# Reading a nanobody interface on ribonuclease P protein component 1

The target, from archaeal ribonuclease P protein component 1: MKINPQNILQHELIGLRTEVEDSTNKEVEGLFGTVVDETRNMLVIKNTSGKDKKIPKAGTTFVFELPEVKVRLRGDMLVSRPEDRIKK

The starting nanobody: QWQLVESGGGLVQAGGSLRLSCTASGFAVSDHANGWYRQTAGNEREWVASIDPGGNTNYADSVKGRFTISRDNAKNTVYLQMNSLKPEDTAVYYCAALDYRNKAVSIYWGQGTPVTVSS

Co-folded model of the target and the binder:
């Protein structure tokens, strides 16, 4: 299924470009990169320098780049194990 | 401020029907994509149905043929008609509106209305 704003909550996030737009941890605001891994509570984002940063889903707003649109999501909506969140 | 208020949830026997309503304020439902999602305890929020500004509808495979999304622009309300209900349809149902006026789409959620389908 092609990723879109309606199905993103149930879609694989690995490989998407994303930006941390807002976070309770202000040091990571503006972080931009590609999602390379996901756990129940975290996204791992590889930044433009090639370094992996573990970013909590809770308390963080992400902007994901989809093929034709960007989607702003509160990471609280993504808190679950990836195998439980992703629909095949 | 955008607000979405769901109503119409309740207890219903398997095979029965229920109509959910979602009344919007702060925006016109005809200007944005709207949808229904559902969530069971301990699980992720699952997409159920959507309607775009042009009136095109889409449904999850699990509800096709049983559920119908519609809207009434005069009442600024989106509906989900749920027929032939199964115990597996038991969930809290959430109305959503997609705000795409900016470059990034934001999703606004209602507080949810619980639906229980007894066998």
């Amino acid at each position: 299924m092609k990723i879109n704003p309606q199905n993103i909550l149930q879609h694989e996030l690995i490989g998407l470009r994303t930006e941390v737009e807002d976070s309770t941890n202000k040091e990571v605001e503006g972080l931009f990169g590609t999602v390379v891994d996901e756990t129940r509570n975290m996204l791992v984002i590889k930044n433009t320098s090639g370094k992996d940063k573990k970013i909590p889903k809770a308390g963080t707003t992400f902007v994901f780049e989809l093929p034709e649109v960007k989607v702003r999501l509160r990471g609280d909506m993504l808190v679950s194990r990836p195998e439980d969140r992703i629909k095949k | 401020q955008w607000q979405l208020v769901e109503s119409g949830g309740g207890l219903v026997q398997a095979g029965g029907s229920l109509r959910l309503s979602c009344t919007a304020s702060g925006f016109a439902v005809s200007d944005h994509a709207n949808g229904w999602y559902r969530q069971t305890a301990g699980n992720e929020r699952e997409w159920v149905a959507s309607i775009d500004p042009g009136g095109n509808t889409n449904y999850a495979d699990s509800v096709k043929g049983r559920f119908t999304i519609s809207r009434d622009n005069a009442k600024n309300t989106v509906y989900l008609q749920m027929n032939s209900l199964k115990p597996e349809d038991t969930a809290v149902y959430y109305c959503a509106a997609l705000d795409y006026r900016n470059k990034a789409v934001s999703i606004y959620w209602g507080q949810g209305t619980p639906v229980t389908v007894s066998s």

The site combines a target strand, K70 to L73, with loop residues P5, Q6, L9 and Q10 and helical M77 and R85. The binder's CDR3 loop pairs with the strand and reaches P5, while its framework meets the other residues. Numbering runs sequentially along each chain, without an antibody scheme.

All structures and binding outcomes here are computed predictions, not experimental measurements. Each round compares one binder mutation with the baseline, the best design so far.

## Round 1

Problem: How does S106→R change affinity for the target?

Solution: It lowers predicted affinity sharply. In CDR3, S106 hydrogen-bonds to target R72, whereas the variant has no reliable placement on the target. A long, positive side chain beside another arginine may bring both crowding and repulsion. Serine stays.

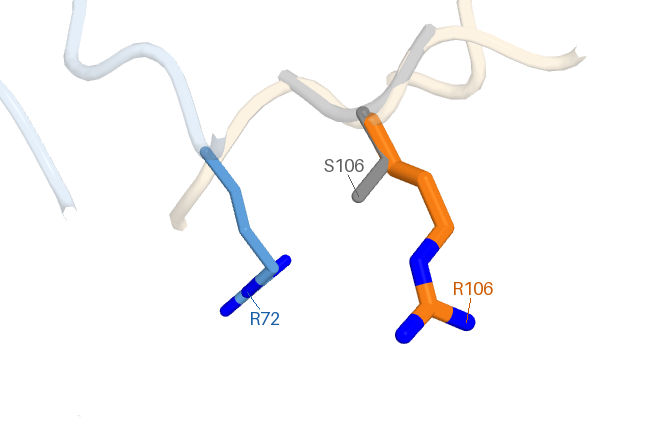
S106→R overlaid on the baseline pose beside target R72, with the old side chain gray, the new one orange and the target blue. Here and below, any dashes link polar atoms that lie close in one sampled model; the description keeps to bonds found in a majority of the models.

## Round 2

Problem: True or false: Y100→E changes binding very little.

Solution: False; modelled binding deteriorates badly, and the pose becomes uncertain. Y100, in CDR3, has no consistent partner on the target in this baseline, so the contacts do not explain the loss. Tyrosine stays.

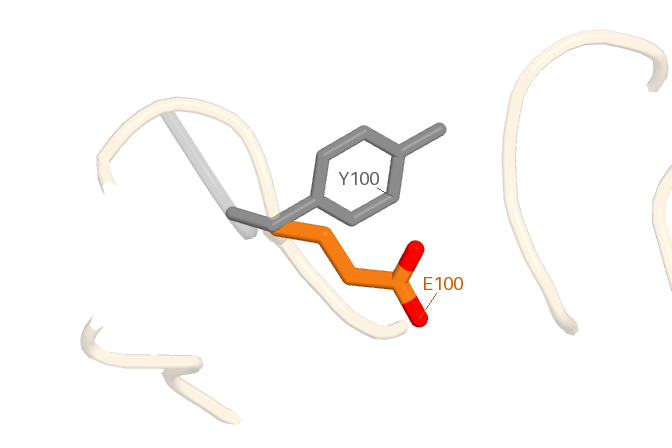
Y100→E, with no target residue near enough to draw.

## Round 3

Problem: Is A104→G worth making?

Solution: Probably not; binding is predicted to fall steeply. CDR3's A104 rests against target K70 and R72. Glycine removes its methyl group and loosens the backbone, which may be why no clear complex forms. Alanine is kept.

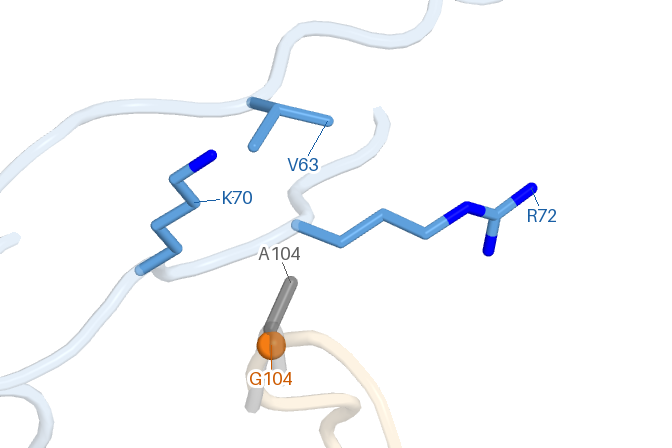
A104→G near target V63, K70 and R72.

## Round 4

Problem: Does the I107→L variant bind more tightly or more loosely than the baseline?

Solution: Far more loosely, by prediction, with no dependable pose. I107, in CDR3, only grazes target P5, R72 and L73, which hardly explains such a loss. Perhaps its branching near the backbone supports the loop's shape. Isoleucine remains.

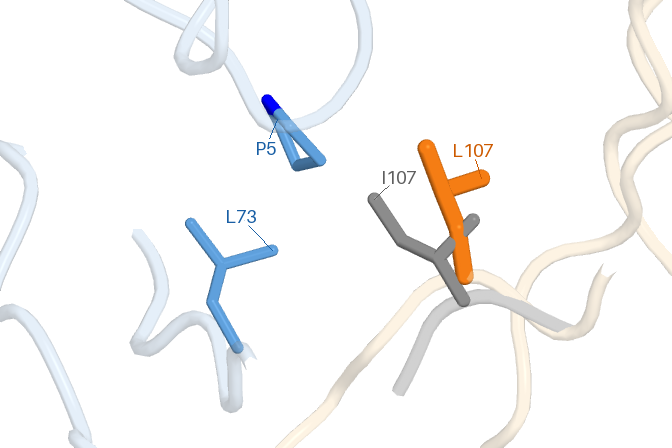
I107→L overlaid on the baseline pose, with target P5 and L73.

## Round 5

Problem: What does L98→V do to affinity?

Solution: Computed affinity drops a long way, and the binder's position becomes unclear. CDR3's L98 lies against target P5, and the shorter valine may fail to reach that ring. The baseline stands.

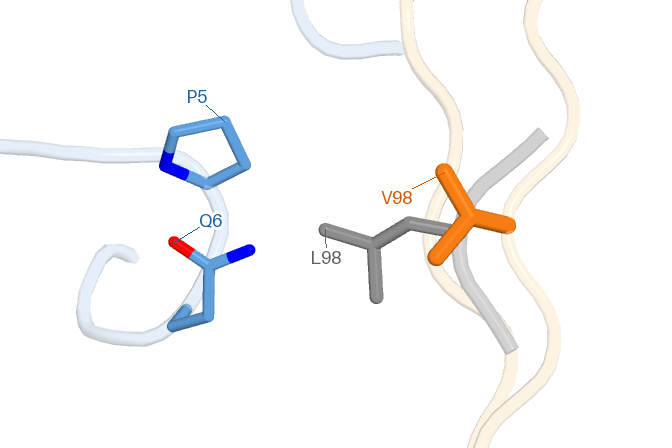
L98→V beside target P5 and Q6.

## Round 6

Problem: True or false: A33→K leaves binding much as it is.

Solution: True, according to the prediction. Alanine and lysine at this CDR1 position both merely brush target Q6, so the added length and charge apparently find no useful partner. The mutation is not carried forward.

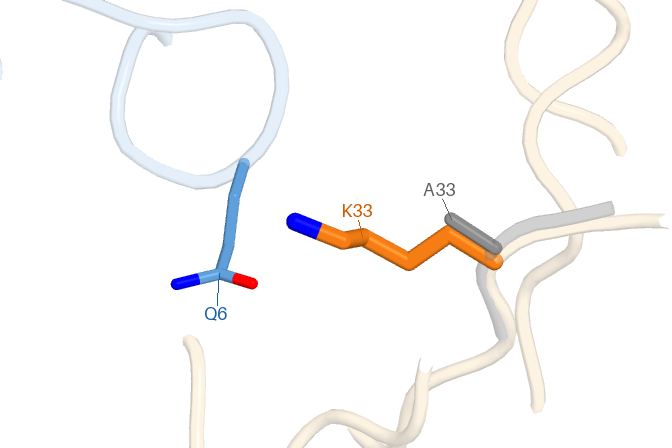
A33→K beside target Q6.

## Round 7

Problem: Would V105→L pay off?

Solution: Probably not; a large fall in binding is predicted. V105, in CDR3, nestles against target P5, V69 and V71, and its backbone hydrogen-bonds to those of K70 and R72. Leucine yields no convincing pose, possibly because its extra length pushes the paired backbones apart. Valine stays.

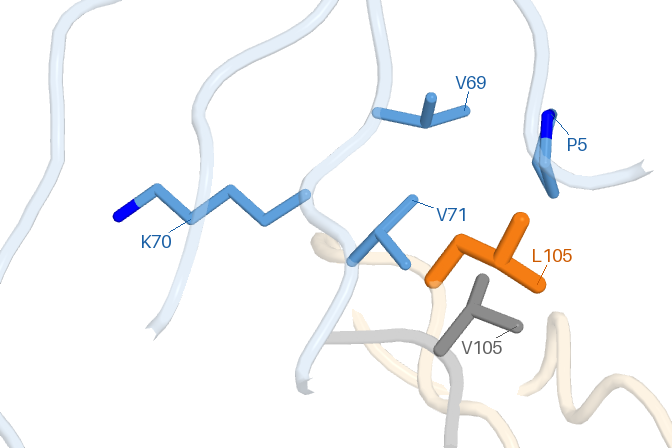
V105→L among target P5, V69, K70 and V71.

## Round 8

Problem: Does S106→Y tighten or loosen the binder's hold?

Solution: The modelled hold is much looser. Serine's hydrogen bond to target R72 gives way to an unresolved interface, suggesting that a hydroxyl on a large ring cannot replace one close to the backbone. Serine remains.

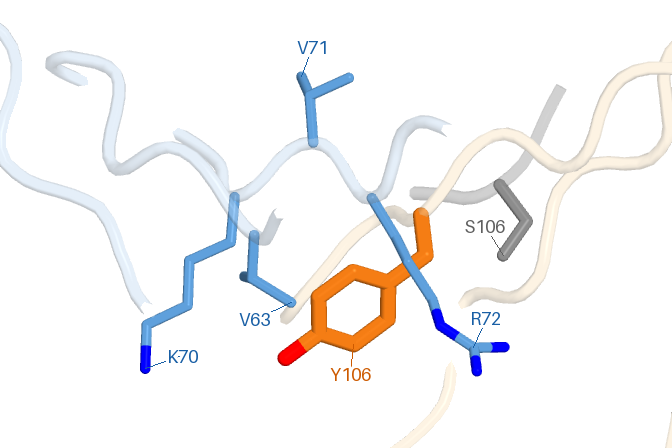
S106→Y near target V63, K70, V71 and R72.

## Round 9

Problem: How does affinity respond to S106→F?

Solution: It is expected to fall heavily, and the pose is again doubtful. Phenylalanine's side chain cannot hydrogen-bond to target R72. Arginine, tyrosine and phenylalanine differ in chemistry but share bulk, so size is a plausible common cause. The baseline holds.

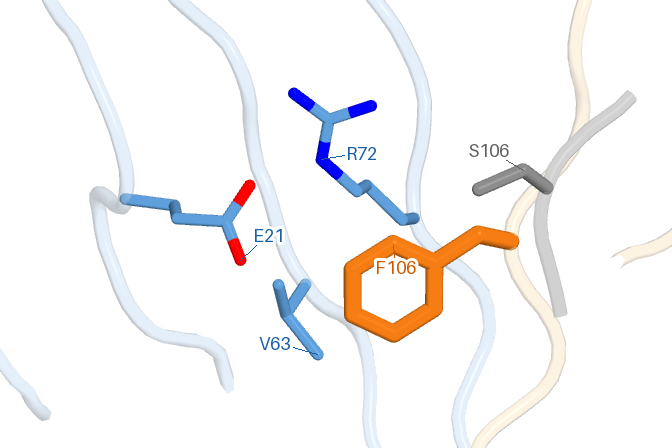
S106→F near target E21, V63 and R72.

## Round 10

Problem: True or false: V105→Y makes little difference to binding.

Solution: False; predicted binding is far weaker, without a settled pose. Like leucine, tyrosine probably outgrows the space that valine fills among target P5, V69 and V71. Valine is retained.

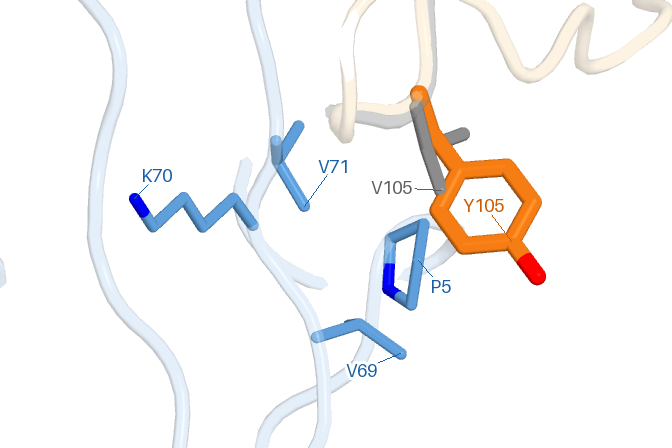
V105→Y among target P5, V69, K70 and V71.

## Round 11

Problem: Is L98→F worthwhile?

Solution: Probably, yes; a large gain in binding is predicted. Leucine lies against target P5, while phenylalanine covers both P5 and Q6. Aromatic faces often sit well against proline rings, which may account for some of the gain. Target Q6 also changes partners, losing a hydrogen bond with binder S50 in CDR2 and gaining one with binder Y100. F98 enters the baseline.

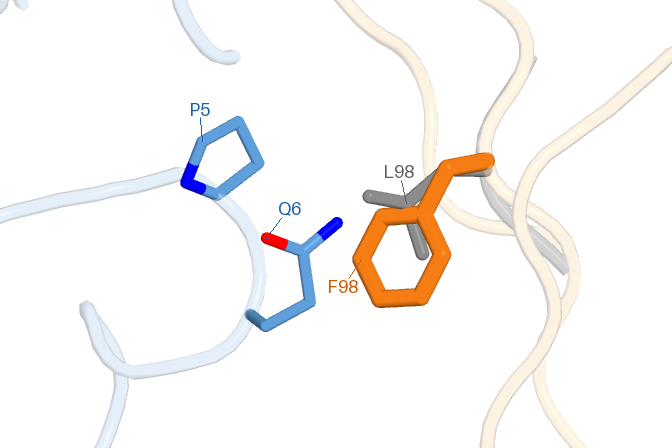
L98→F beside target P5 and Q6.

## Round 12

Problem: With I107→W, is binding tighter or looser than in the baseline?

Solution: Much looser, as computed. Isoleucine only skims target P5, V71, R72 and L73, but light contact need not mean spare room. Tryptophan leaves the placement uncertain, perhaps by distorting the loop or crowding the strand. Isoleucine stays.

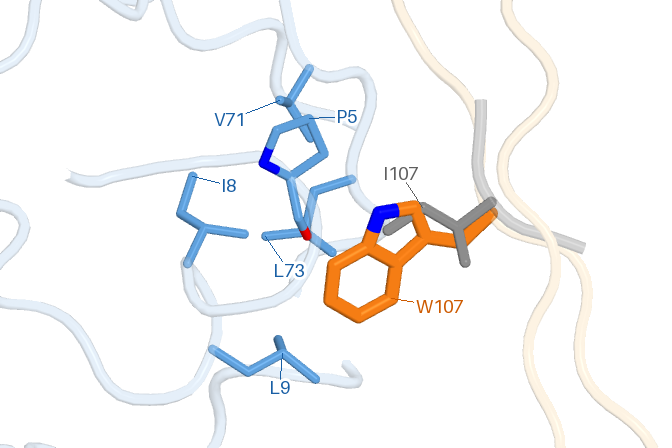
I107→W among target P5, I8, L9, V71 and L73.

## Round 13

Problem: How does F98→T affect affinity?

Solution: It greatly reduces predicted affinity, leaving no trustworthy pose. Small, polar threonine presumably cannot cover target P5 and Q6 as the ring does, echoing the result with similarly shaped valine. Phenylalanine remains.

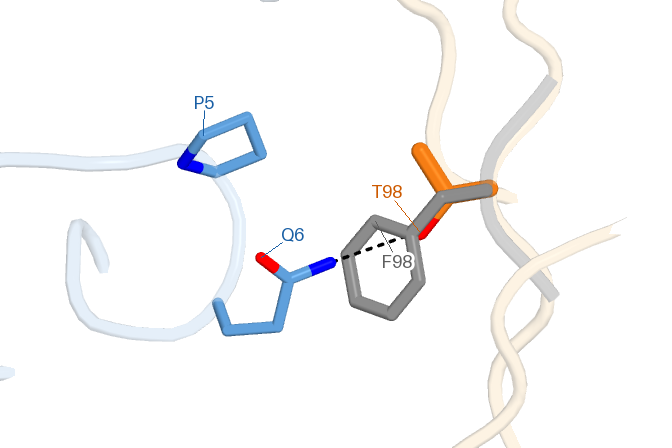
F98→T beside target P5 and Q6.

## Round 14

Problem: True or false: A104→V hardly alters binding.

Solution: False; modelled binding improves. Valine keeps alanine's contacts with target K70 and R72 and adds V63 and V71, while binder I107 settles against target V71. The order of glycine, alanine and valine suggests that nonpolar surface and a preference for extended backbone help here. V104 joins the baseline.

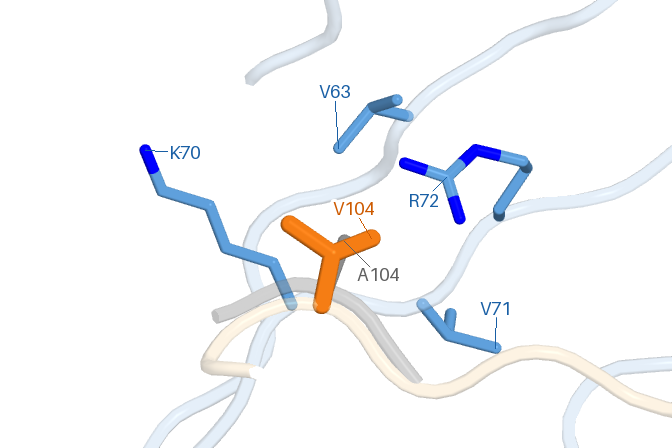
A104→V near target V63, K70, V71 and R72.

## Round 15

Problem: Is there a case for I107→N?

Solution: Probably not; expected binding falls drastically, and the complex is poorly defined. Asparagine puts a polar amide where isoleucine now meets target V71. Since nonpolar leucine and tryptophan also fare badly, shape likely matters beyond polarity. Isoleucine is kept.

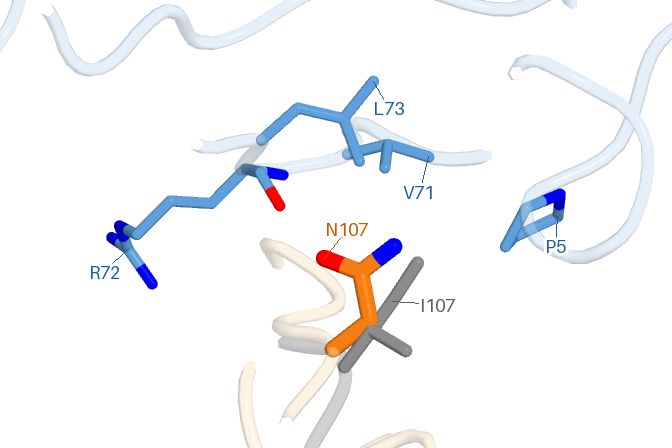
I107→N among target P5, V71, R72 and L73.

## Round 16

Problem: Does Y100→L give tighter or looser binding?

Solution: Looser, in the prediction. Y100 now leans on target P5 and hydrogen-bonds to Q6. Leucine, lacking both ring and hydroxyl, makes no lasting contact, and binder V104 also loses its packing against target V71. Those losses plausibly explain the decline. Tyrosine stays.

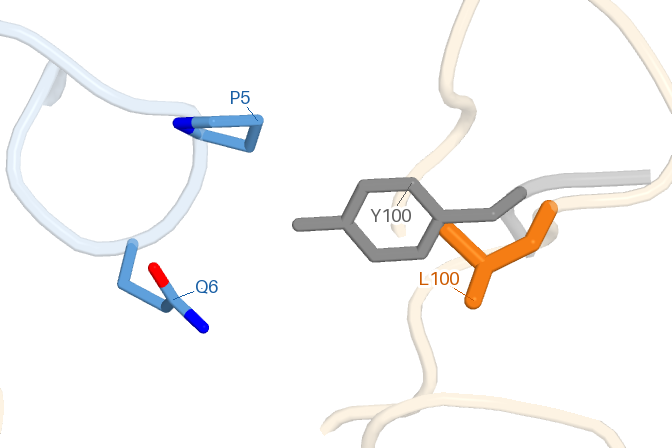
Y100→L near target P5 and Q6.

## Round 17

Problem: What happens to affinity with A33→I?

Solution: It is predicted to rise. Alanine scarcely reaches target Q6, whereas isoleucine sits against it. Lysine brings no gain here, so a branched, nonpolar shape seems more useful than length alone. I33 is carried forward.

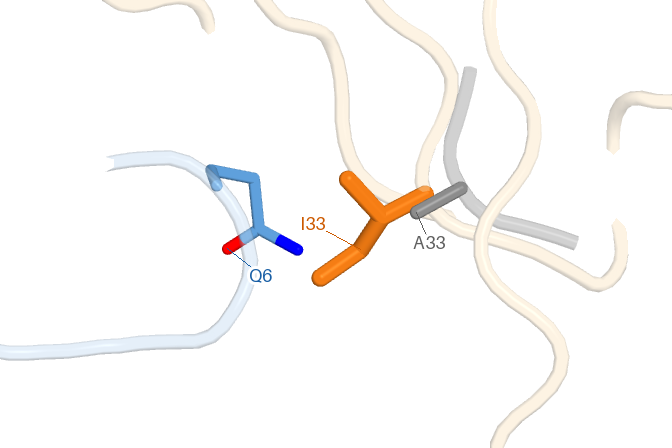
A33→I beside target Q6.

## What the target wants

The best design in the series carries A33→I/L98→F/A104→V and is predicted to bind far better than the start, with a confidently modelled interface.

Its sequence: QWQLVESGGGLVQAGGSLRLSCTASGFAVSDHINGWYRQTAGNEREWVASIDPGGNTNYADSVKGRFTISRDNAKNTVYLQMNSLKPEDTAVYYCAAFDYRNKVVSIYWGQGTPVTVSS

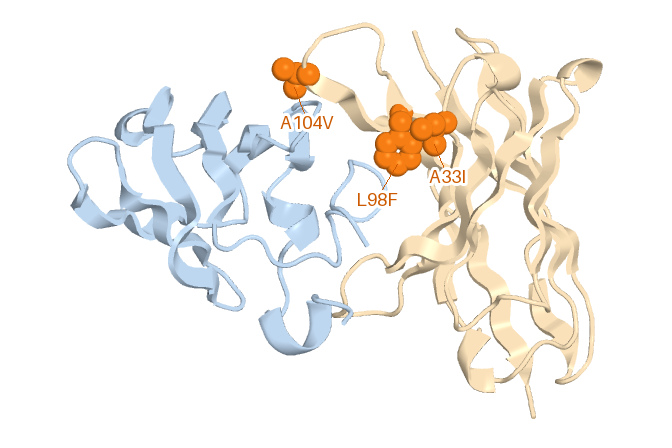
The final complex, with the target pale blue, the binder pale orange and the side chains that differ from the start as orange spheres.

Along the target strand, the predictions favor compact binder side chains: valine at 104 and 105, serine at 106 for the hydrogen bond to target R72, and isoleucine at 107 against target V71. Around target P5 and Q6 they favor broader cover, from the rings of binder F98 and Y100 and the branched I33.

The framework completes the modelled interface. Binder Y37 meets target Q6 and L9, binder E46 and W47 meet Q10, binder R45 and W109 meet M77, and binder E44 meets R85. These positions are never varied, so their preferences remain unknown.

The predictions argue against extra bulk at binder positions 105 and 106, glycine at 104, short side chains at 98, and glutamate or leucine at 100. At 107, they disfavor even the seemingly mild exchange of isoleucine for leucine.